A glutamate, with its negatively charged side chain, sits on a strand of the target, a helix-turn-helix type 11 domain-containing protein from candidate division MSBL1.

Target sequence: MKKRQILNALKNADKPLTIKELSEETDISISSLRMDLYRLQEEGEVESREEQGDLRWKIKVSTSIEEKYEKMSKNIHRD

Starting nanobody: QVQLVESGGGSVQAGGSLRLSCAASGYTGYDVAMGWFRQAPGKEREGVAALDLDTRETYYADSVKGRFTVSLDNAKNTVYLQMNSLKPEDTALYYCAALVEERSRGGGRTEKLYWGQGTQVTVSA

Here is the predicted structure of the unmutated complex.
């Protein structure tokens, strides 16, 4: 599995990528990449979303508990 | 429908301990975080602690670090706040809050913030 190469391509992208776009960026075959992406998703390293009829992949951005705490704190008086 | 039910409030003497509970139900989202907030008479509501239900990461206000511990009983969908070495300045109405994220099939996300009714904690000198 070419984990580092896949993650670097996703980190450097301005937007979530389709598997075709990621294949072009990494020069990894679509079949190999599909296997690797689902493994990385199970490991919590990437996530997928359906956008405009296509499945797109991105680095899983883990919003820290500190950020979530601050979001809740800012909304104390609005609810 | 998300519902949060707090319990465990009461009166104790300074130096004492209490354990608050927040039972959560009705959420179907991802990336759920729960927090504890408090409001003393004449003061603004302030944050106390938070817990990410997925990662178990915790965060504490400086005023409670080392005295309060937030934890999760995943089987009961219940978050606890263990309050030790209580001080009169901890006297407040304590609220549970949940920040719930929901995903649509098209990749959209919504964040919703839910509040419980509050449970009173009173610490006497």
């Amino acid at each position: 599995m070419k984990k580092r190469q896949i993650l670097n391509a996703l980190k450097n992208a301005d937007k979530p990528l389709t598997i075709k776009e990621l294949s072009e960026e990494t020069d990894i075959s679509i079949s190999s990449l599909r296997m690797d992406l689902y493994r990385l998703q199970e490991e919590g390293e990437v996530e997928s979303r359906e956008e405009q009829g296509d499945l797109r992949w991105k680095i899983k951005v883990s919003t820290s508990i500190e950020e979530k705490y601050e979001k809740m704190s800012k909304n104390i008086h609005r609810d | 429908q998300v519902q949060l039910v707090e319990s465990g409030g009461g009166s104790v003497q300074a130096g004492g301990s209490l354990r608050l509970s927040c039972a959560a139900s009705g959420y179907t989202g991802y990336d759920v975080a729960m927090g504890w907030f408090r409001q003393a008479p004449g003061k603004e509501r302030e944050g106390v602690a938070a817990l990410d239900l997925d990662t178990r990461e915790t965060y504490y206000a400086d005023s409670v670090k080392g005295r309060f511990t937030v934890s999760l009983d995943n089987a009961k969908n219940t978050v606890y706040l263990q309050m030790n070495s209580l001080k009169p300045e901890d006297t407040a109405l304590y609220y549970c809050a949940a920040l719930v994220e929901e995903r649509s099939r098209g990749g959209g996300r919504t964040e919703k913030l839910y509040w419980g009714q509050g449970t009173q904690v009173t610490v006497s000198a």

Nothing here is measured: the structures and outcomes all come from computation. Numbering runs sequentially along each chain, not by an antibody scheme, and residues are the binder's unless marked as the target's. The starting design, which has no reliable pose on the target, is the first running best.

## Mutant 1

Which way does binding move with p.Asp52Trp and p.Tyr59Lys in CDR2 and p.Leu113Tyr in CDR3? Downward, by prediction, so the edits are dropped. Neither design docks convincingly, so contacts cannot explain the decline.

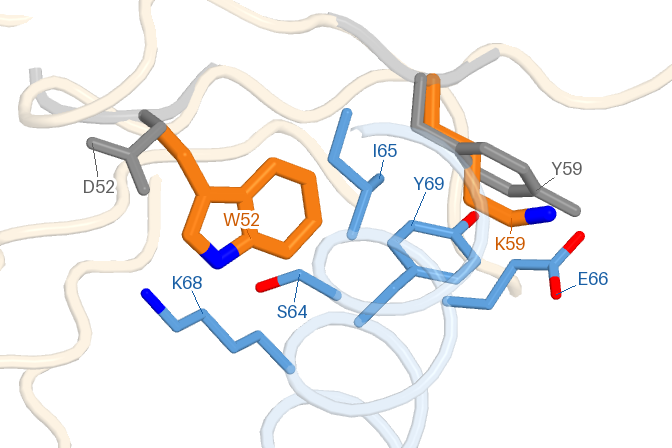
Edits p.Tyr59Lys and p.Asp52Trp near target Ile65, Lys68 and Tyr69, overlaid on the mutant's pose, with old side chains gray, new ones orange and target residues blue. Throughout, dashed lines are the polar contacts of just the one model drawn; the text goes by what most predictions agree on, which may be fewer bonds.

## Mutant 2

Do p.Leu51Ile in CDR2 and p.Arg103Pro and p.Gly106Tyr in CDR3 reduce affinity? No, predicted affinity stays about the same. The pose remains uncertain, and the starting design stands.

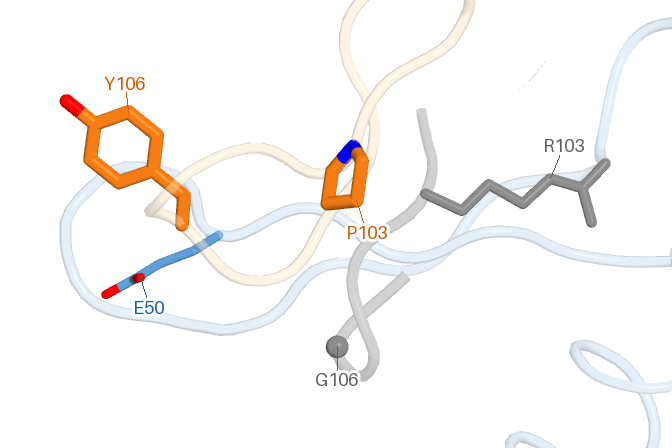
Edits p.Arg103Pro and p.Gly106Tyr with target Glu50, overlaid on the mutant's pose.

## Mutant 3

Is a CDR3 mutant with p.Arg103Ser, p.Arg105Asn and p.Gly106Phe stronger or weaker than the running best? Neither: it is modelled about on par. Shedding positive charge and adding an aromatic ring settles no pose, and nothing is kept.

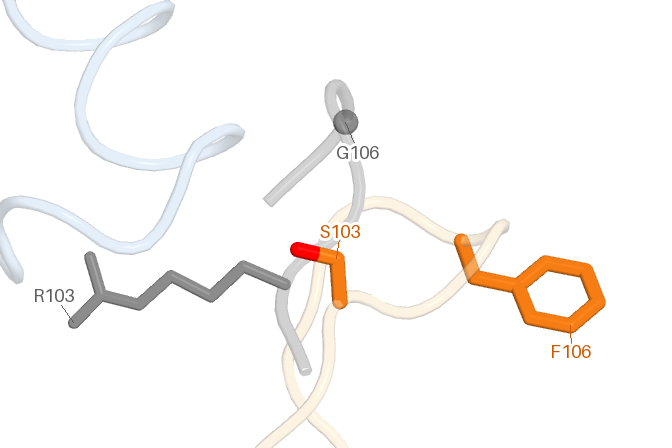
Edits p.Arg103Ser and p.Gly106Phe, with no target residue close enough to draw.

## Mutant 4

What would you expect from p.Arg105Pro, p.Thr110Val and p.Glu111Asp in CDR3? Expect roughly unchanged binding. The binder still cannot be placed reliably, and the edits are set aside.

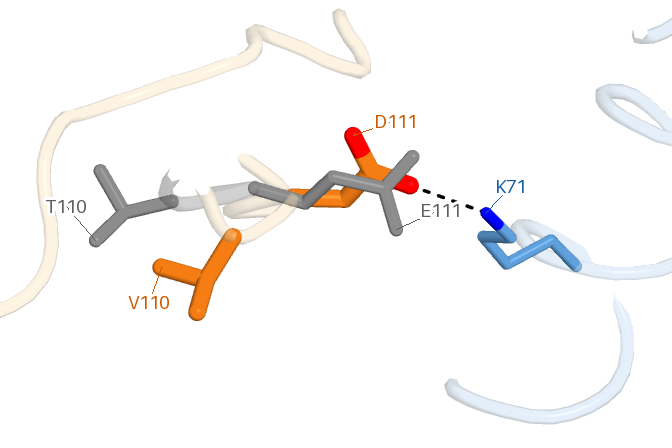
Edits p.Glu111Asp and p.Thr110Val with target Lys71, overlaid on the mutant's pose.

## Mutant 5

In which direction do p.Asp31Phe, p.Leu51Asn and p.Glu111Thr, one in each CDR, shift binding? Predicted binding deteriorates. There is no dependable pose to say why, and the starting design stays.

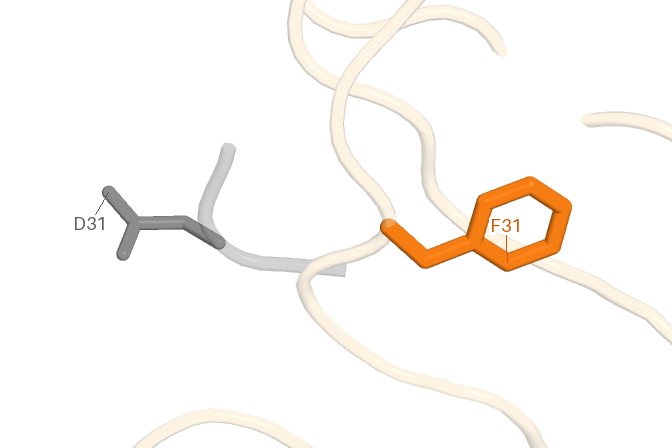
Edit p.Asp31Phe, with no target residue close enough to draw.

## Mutant 6

Does p.Arg109Leu in CDR3 reduce affinity? No, it raises predicted affinity, and this mutant becomes the running best.

A credible pose now appears. Leu109 rests against target Gln41 and Glu47, and its backbone hydrogen-bonds to that of target Ser48. Leucine may fit against the carbon stems of those polar side chains better than a long, charged arginine, letting the loop pair with the target's strand.

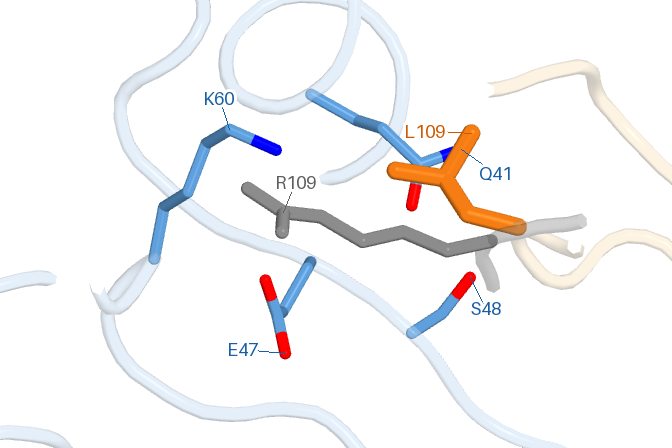
Edit p.Arg109Leu near target Gln41, Glu47 and Ser48, overlaid on the mutant's pose.

## Mutant 7

With p.Asp54Arg in CDR2 and p.Ser104Gly and p.Gly106Leu in CDR3, is the binder stronger or weaker? Far stronger, by prediction, and all three edits are carried forward.

Gly106 only grazes target Glu50 and Leu55, whereas Leu106 packs against both and against target Asp54. The backbone from Arg105 through Gly108 gains hydrogen bonds to target Glu50. Asp31 and Glu101 lose salt bridges to target Lys60, while Glu101 escapes the like charge of target Glu47.

Gly104 merely brushes target Glu50, and binder position 54 has no stable contact before or after. The loop's closer fit around the glutamate plausibly explains the gain, but no single edit can be credited.

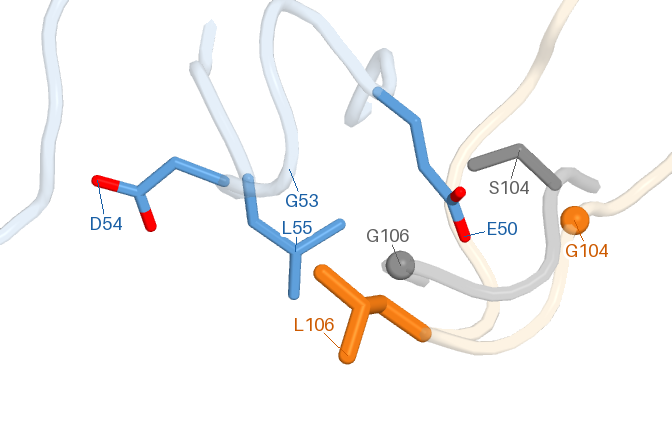
Edits p.Gly106Leu and p.Ser104Gly with target Glu50, Asp54 and Leu55.

## Mutant 8

What should follow from p.Met34Ile in CDR1? Expect much weaker binding, so Met34 stays.

Either side chain scarcely reaches target Met72. Elsewhere, Arg105, Leu106 and Gly107 lose their backbone hydrogen bonds to target Glu50, while salt bridges form to target Lys60 and Glu42. Isoleucine branches close to the backbone and may disturb the binder's own packing, displacing CDR3.

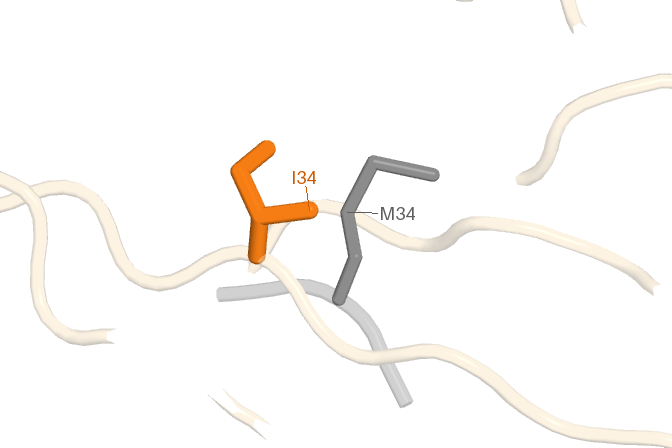
Edit p.Met34Ile, with no target residue close enough to draw.

## Mutant 9

Which way does binding go with p.Arg103Ser, p.Gly107Tyr and p.Leu113Arg in CDR3? Sharply downward in the prediction, and the edits are dropped.

In the running best, Arg103 skims target Gln41 and Ser48, the Gly107 backbone bonds to target Glu50, and Leu113 lies against target Met72 and Asn75. The mutant has no reliable pose. Tyrosine may crowd the loop, or arginine may spoil a nonpolar contact, but these effects cannot be separated.

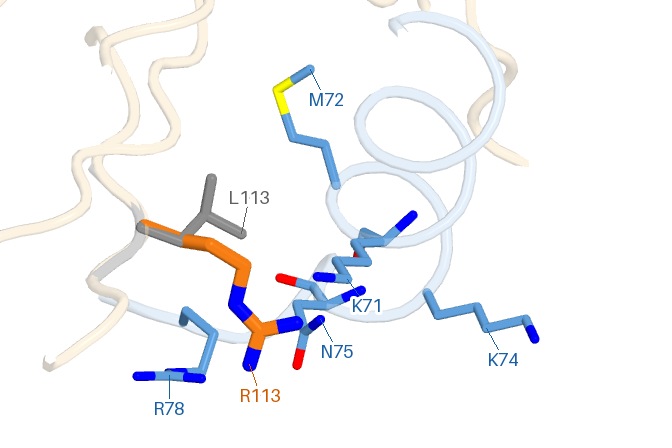
Edit p.Leu113Arg near target Lys71, Met72 and Asn75, overlaid on the earlier pose.

## Mutant 10

Do p.Tyr30Ser, p.Thr58Val and p.Thr110Val, one in each CDR, lower affinity? No, computed affinity rises, making this the running best.

Position 30 stays without steady contact, position 58 still grazes target Ile65, and Val110 packs against target Glu50 as threonine does. Leu109 gains packing against target Arg49. Valine favors an extended backbone and might steady this stretch, though the edits' separate shares are unknown.

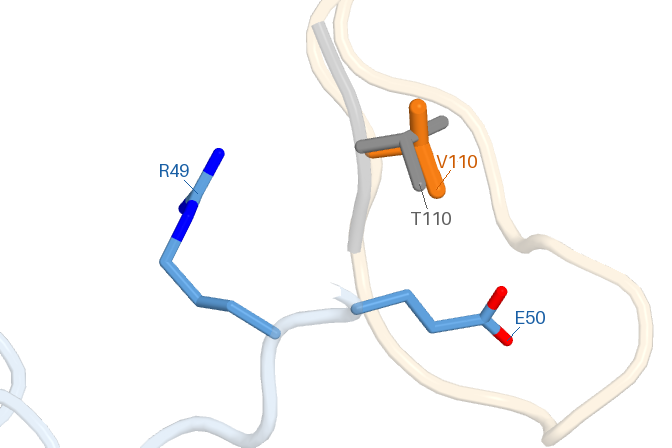
Edit p.Thr110Val with target Arg49 and Glu50.

## Mutant 11

Is the CDR3 mutant p.Gly108Pro stronger or weaker than the running best? It is predicted to be far weaker, so Gly108 stays.

The glycine backbone hydrogen-bonds to target Glu50, whereas proline only brushes target Ser48 and Leu55. Arg105 also loses its bond to target Glu50, Arg103 its bond to target Ser48, and Glu101 switches from target Arg49 to Lys60. Proline lacks an amide hydrogen and restricts the backbone, either of which could undo the loop's fit.

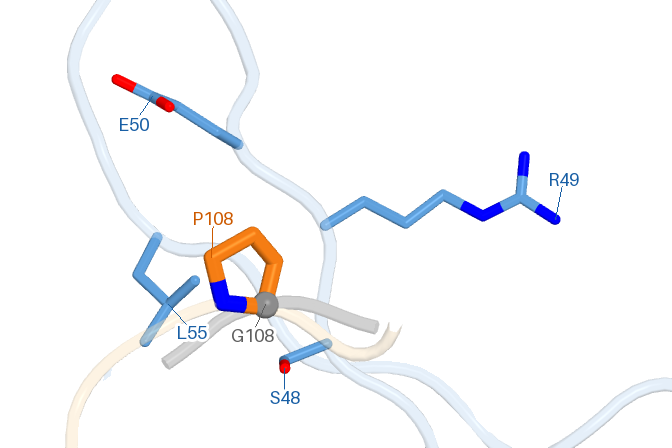
Edit p.Gly108Pro near target Ser48, Glu50 and Leu55, overlaid on the mutant's pose.

## Mutant 12

What would you expect of p.Arg56Glu in CDR2? Expect much the same binding. Neither residue holds a target contact, which probably explains why reversing the charge matters little. Arg56 stays.

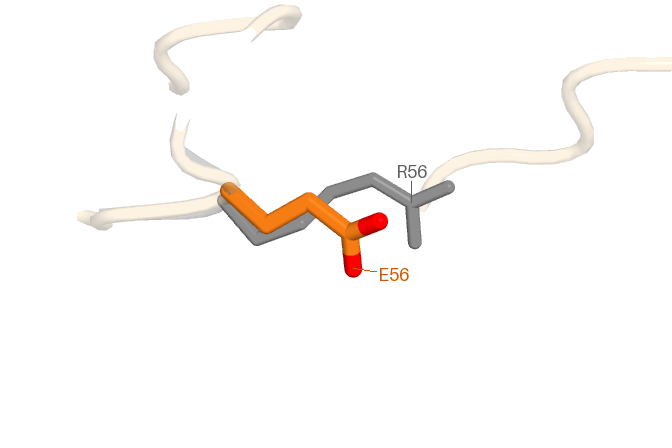
Edit p.Arg56Glu, with no target residue close enough to draw.

## Mutant 13

In which direction does p.Leu51Ile in CDR2 move binding? Neither way, by prediction. Both isomers touch target Ile65 only lightly, so little seems to be at stake. Leu51 stays.

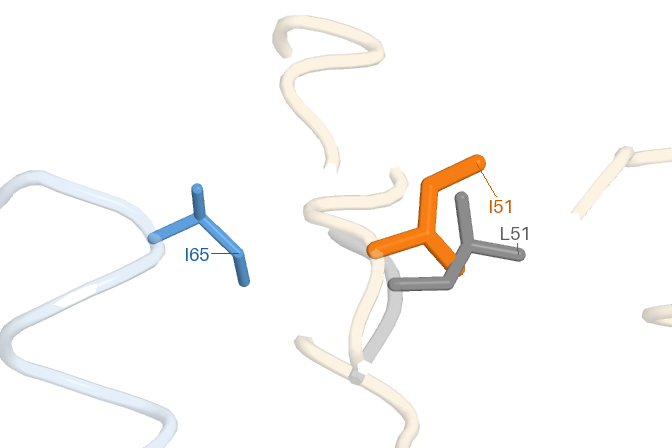
Edit p.Leu51Ile with target Ile65.

## Mutant 14

Do p.Tyr59His in CDR2 and p.Arg103Tyr and p.Leu106Thr in CDR3 reduce affinity? Yes, predicted affinity falls steeply, and none is kept.

His59 retains tyrosine's packing partners, but Tyr103 loses arginine's hydrogen bond to target Ser48. Thr106 keeps leucine's contacts and adds a hydrogen bond to target Glu50, yet Gly107 and Gly108 lose theirs, and Leu109 leaves target Glu47. The hydroxyl may compete with the backbone for the glutamate, though the other edits could share the blame.

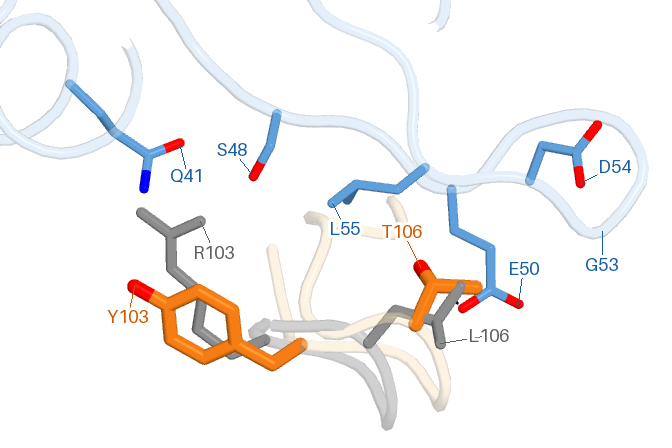
Edits p.Leu106Thr and p.Arg103Tyr with target Ser48, Glu50, Asp54 and Leu55.

## Mutant 15

Is the binder stronger or weaker with p.Ala97Glu at the base of CDR3? Neither: predicted binding is about level. The longer side chain packs against target Met72, which alanine hardly reaches, and Arg45 gains a hydrogen bond to that methionine's backbone. The cost of partly burying a charge may offset these gains. Ala97 stays.

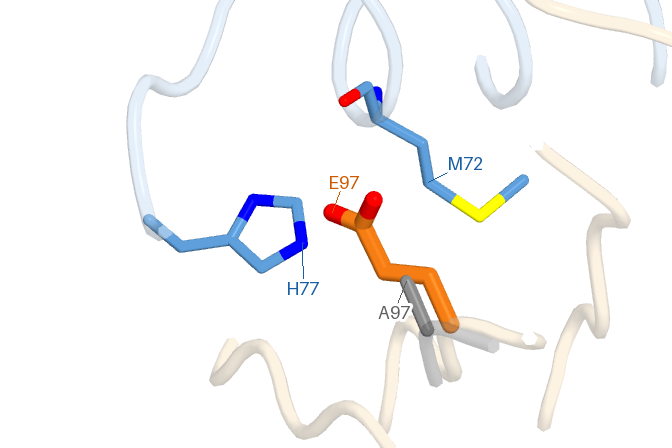
Edit p.Ala97Glu with target Met72 and His77.

## Mutant 16

What would you expect from p.Tyr59His alone? Expect weaker binding, so Tyr59 stays.

Both rings lie against target Ile65, Glu66 and Tyr69, but the smaller, more polar histidine probably covers this helix less well. The hydrogen bond from Arg103 to target Ser48 also disappears. The drop is milder than in mutant 14, suggesting that the CDR3 edits there add harm.

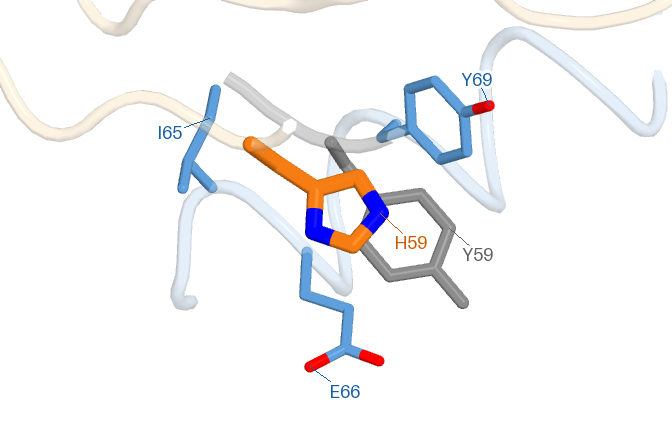
Edit p.Tyr59His with target Ile65, Glu66 and Tyr69.

## Mutant 17

Which way does binding move with p.Met34Leu, p.Glu57His and p.Glu111Trp, one in each CDR? No clear shift is predicted, and the running best stands.

Leu34 loses the faint contact with target Met72, while His57 still meets target Ile65. Trp111 gives up a salt bridge to target Lys71 for broader packing across target Thr63, Lys68 and Lys71. Asp31 gains a salt bridge to target Lys68, and Val110 leaves target Glu50. Gains and losses may cancel.

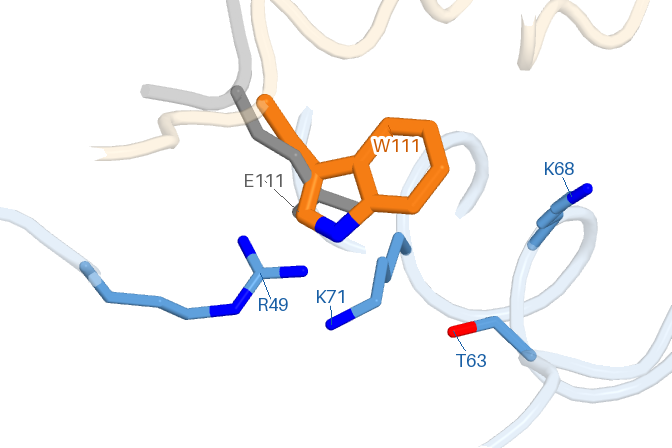
Edit p.Glu111Trp with target Thr63, Lys68 and Lys71.

## Mutant 18

Do p.Leu51Gly in CDR2 and p.Glu101Gln and p.Leu109Gln in CDR3 reduce affinity? Yes, modelled affinity drops greatly, and the edits are discarded.

Gly51 still grazes target Ile65. Gln101 avoids repulsion from target Glu47 but trades the salt bridge to target Arg49 for a hydrogen bond. Gln109 keeps its backbone pairing yet loses packing against target Glu47, and Arg103 releases target Ser48. A looser hold on the strand is plausible, though glycine could also destabilize CDR2.

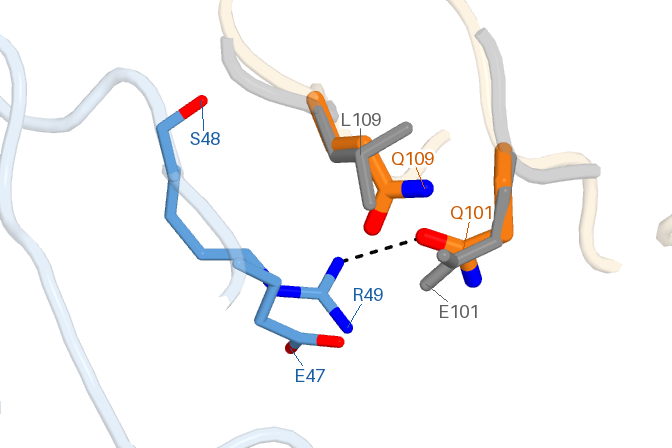
Edits p.Leu109Gln and p.Glu101Gln with target Glu47, Ser48 and Arg49.

## What this target wants

Mutant 10 is the overall best, predicted to bind far better than the start. It carries p.Tyr30Ser, p.Asp54Arg, p.Thr58Val, p.Ser104Gly, p.Gly106Leu, p.Arg109Leu and p.Thr110Val.

Final sequence: QVQLVESGGGSVQAGGSLRLSCAASGYTGSDVAMGWFRQAPGKEREGVAALDLRTREVYYADSVKGRFTVSLDNAKNTVYLQMNSLKPEDTALYYCAALVEERGRLGGLVEKLYWGQGTQVTVSA

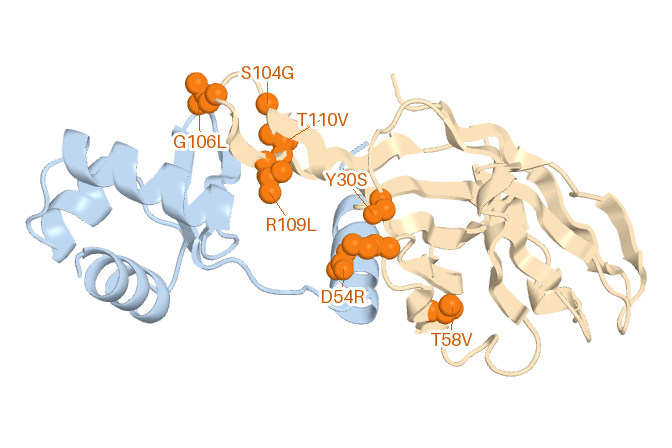
The final complex, with the target pale blue, the binder pale orange and side chains changed from the start as orange spheres.

The predictions favor a CDR3 whose backbone, from Arg105 through Gly108, hydrogen-bonds to target Glu50, with nonpolar Leu106 and Val110 alongside and glycines at 107 and 108. Leu109 supplies packing and backbone pairing with target Ser48 and Glu50, supported by acidic Glu101 at target Arg49 and by Arg103 at target Ser48.

Against the target's helix, they favor aromatic and nonpolar side chains: Tyr59 over target Ile65 and Tyr69, and Leu113 against target Met72. Phe37, Leu99 and Trp115 also pack on this helix but are untested. Asp52 and Glu111 pair with target Lys68 and Lys71, though the latter bridge appears replaceable.

The predictions argue against proline at 108, isoleucine at 34 and histidine at 59, and against extra contacts that come at the expense of the backbone's hold on target Glu50.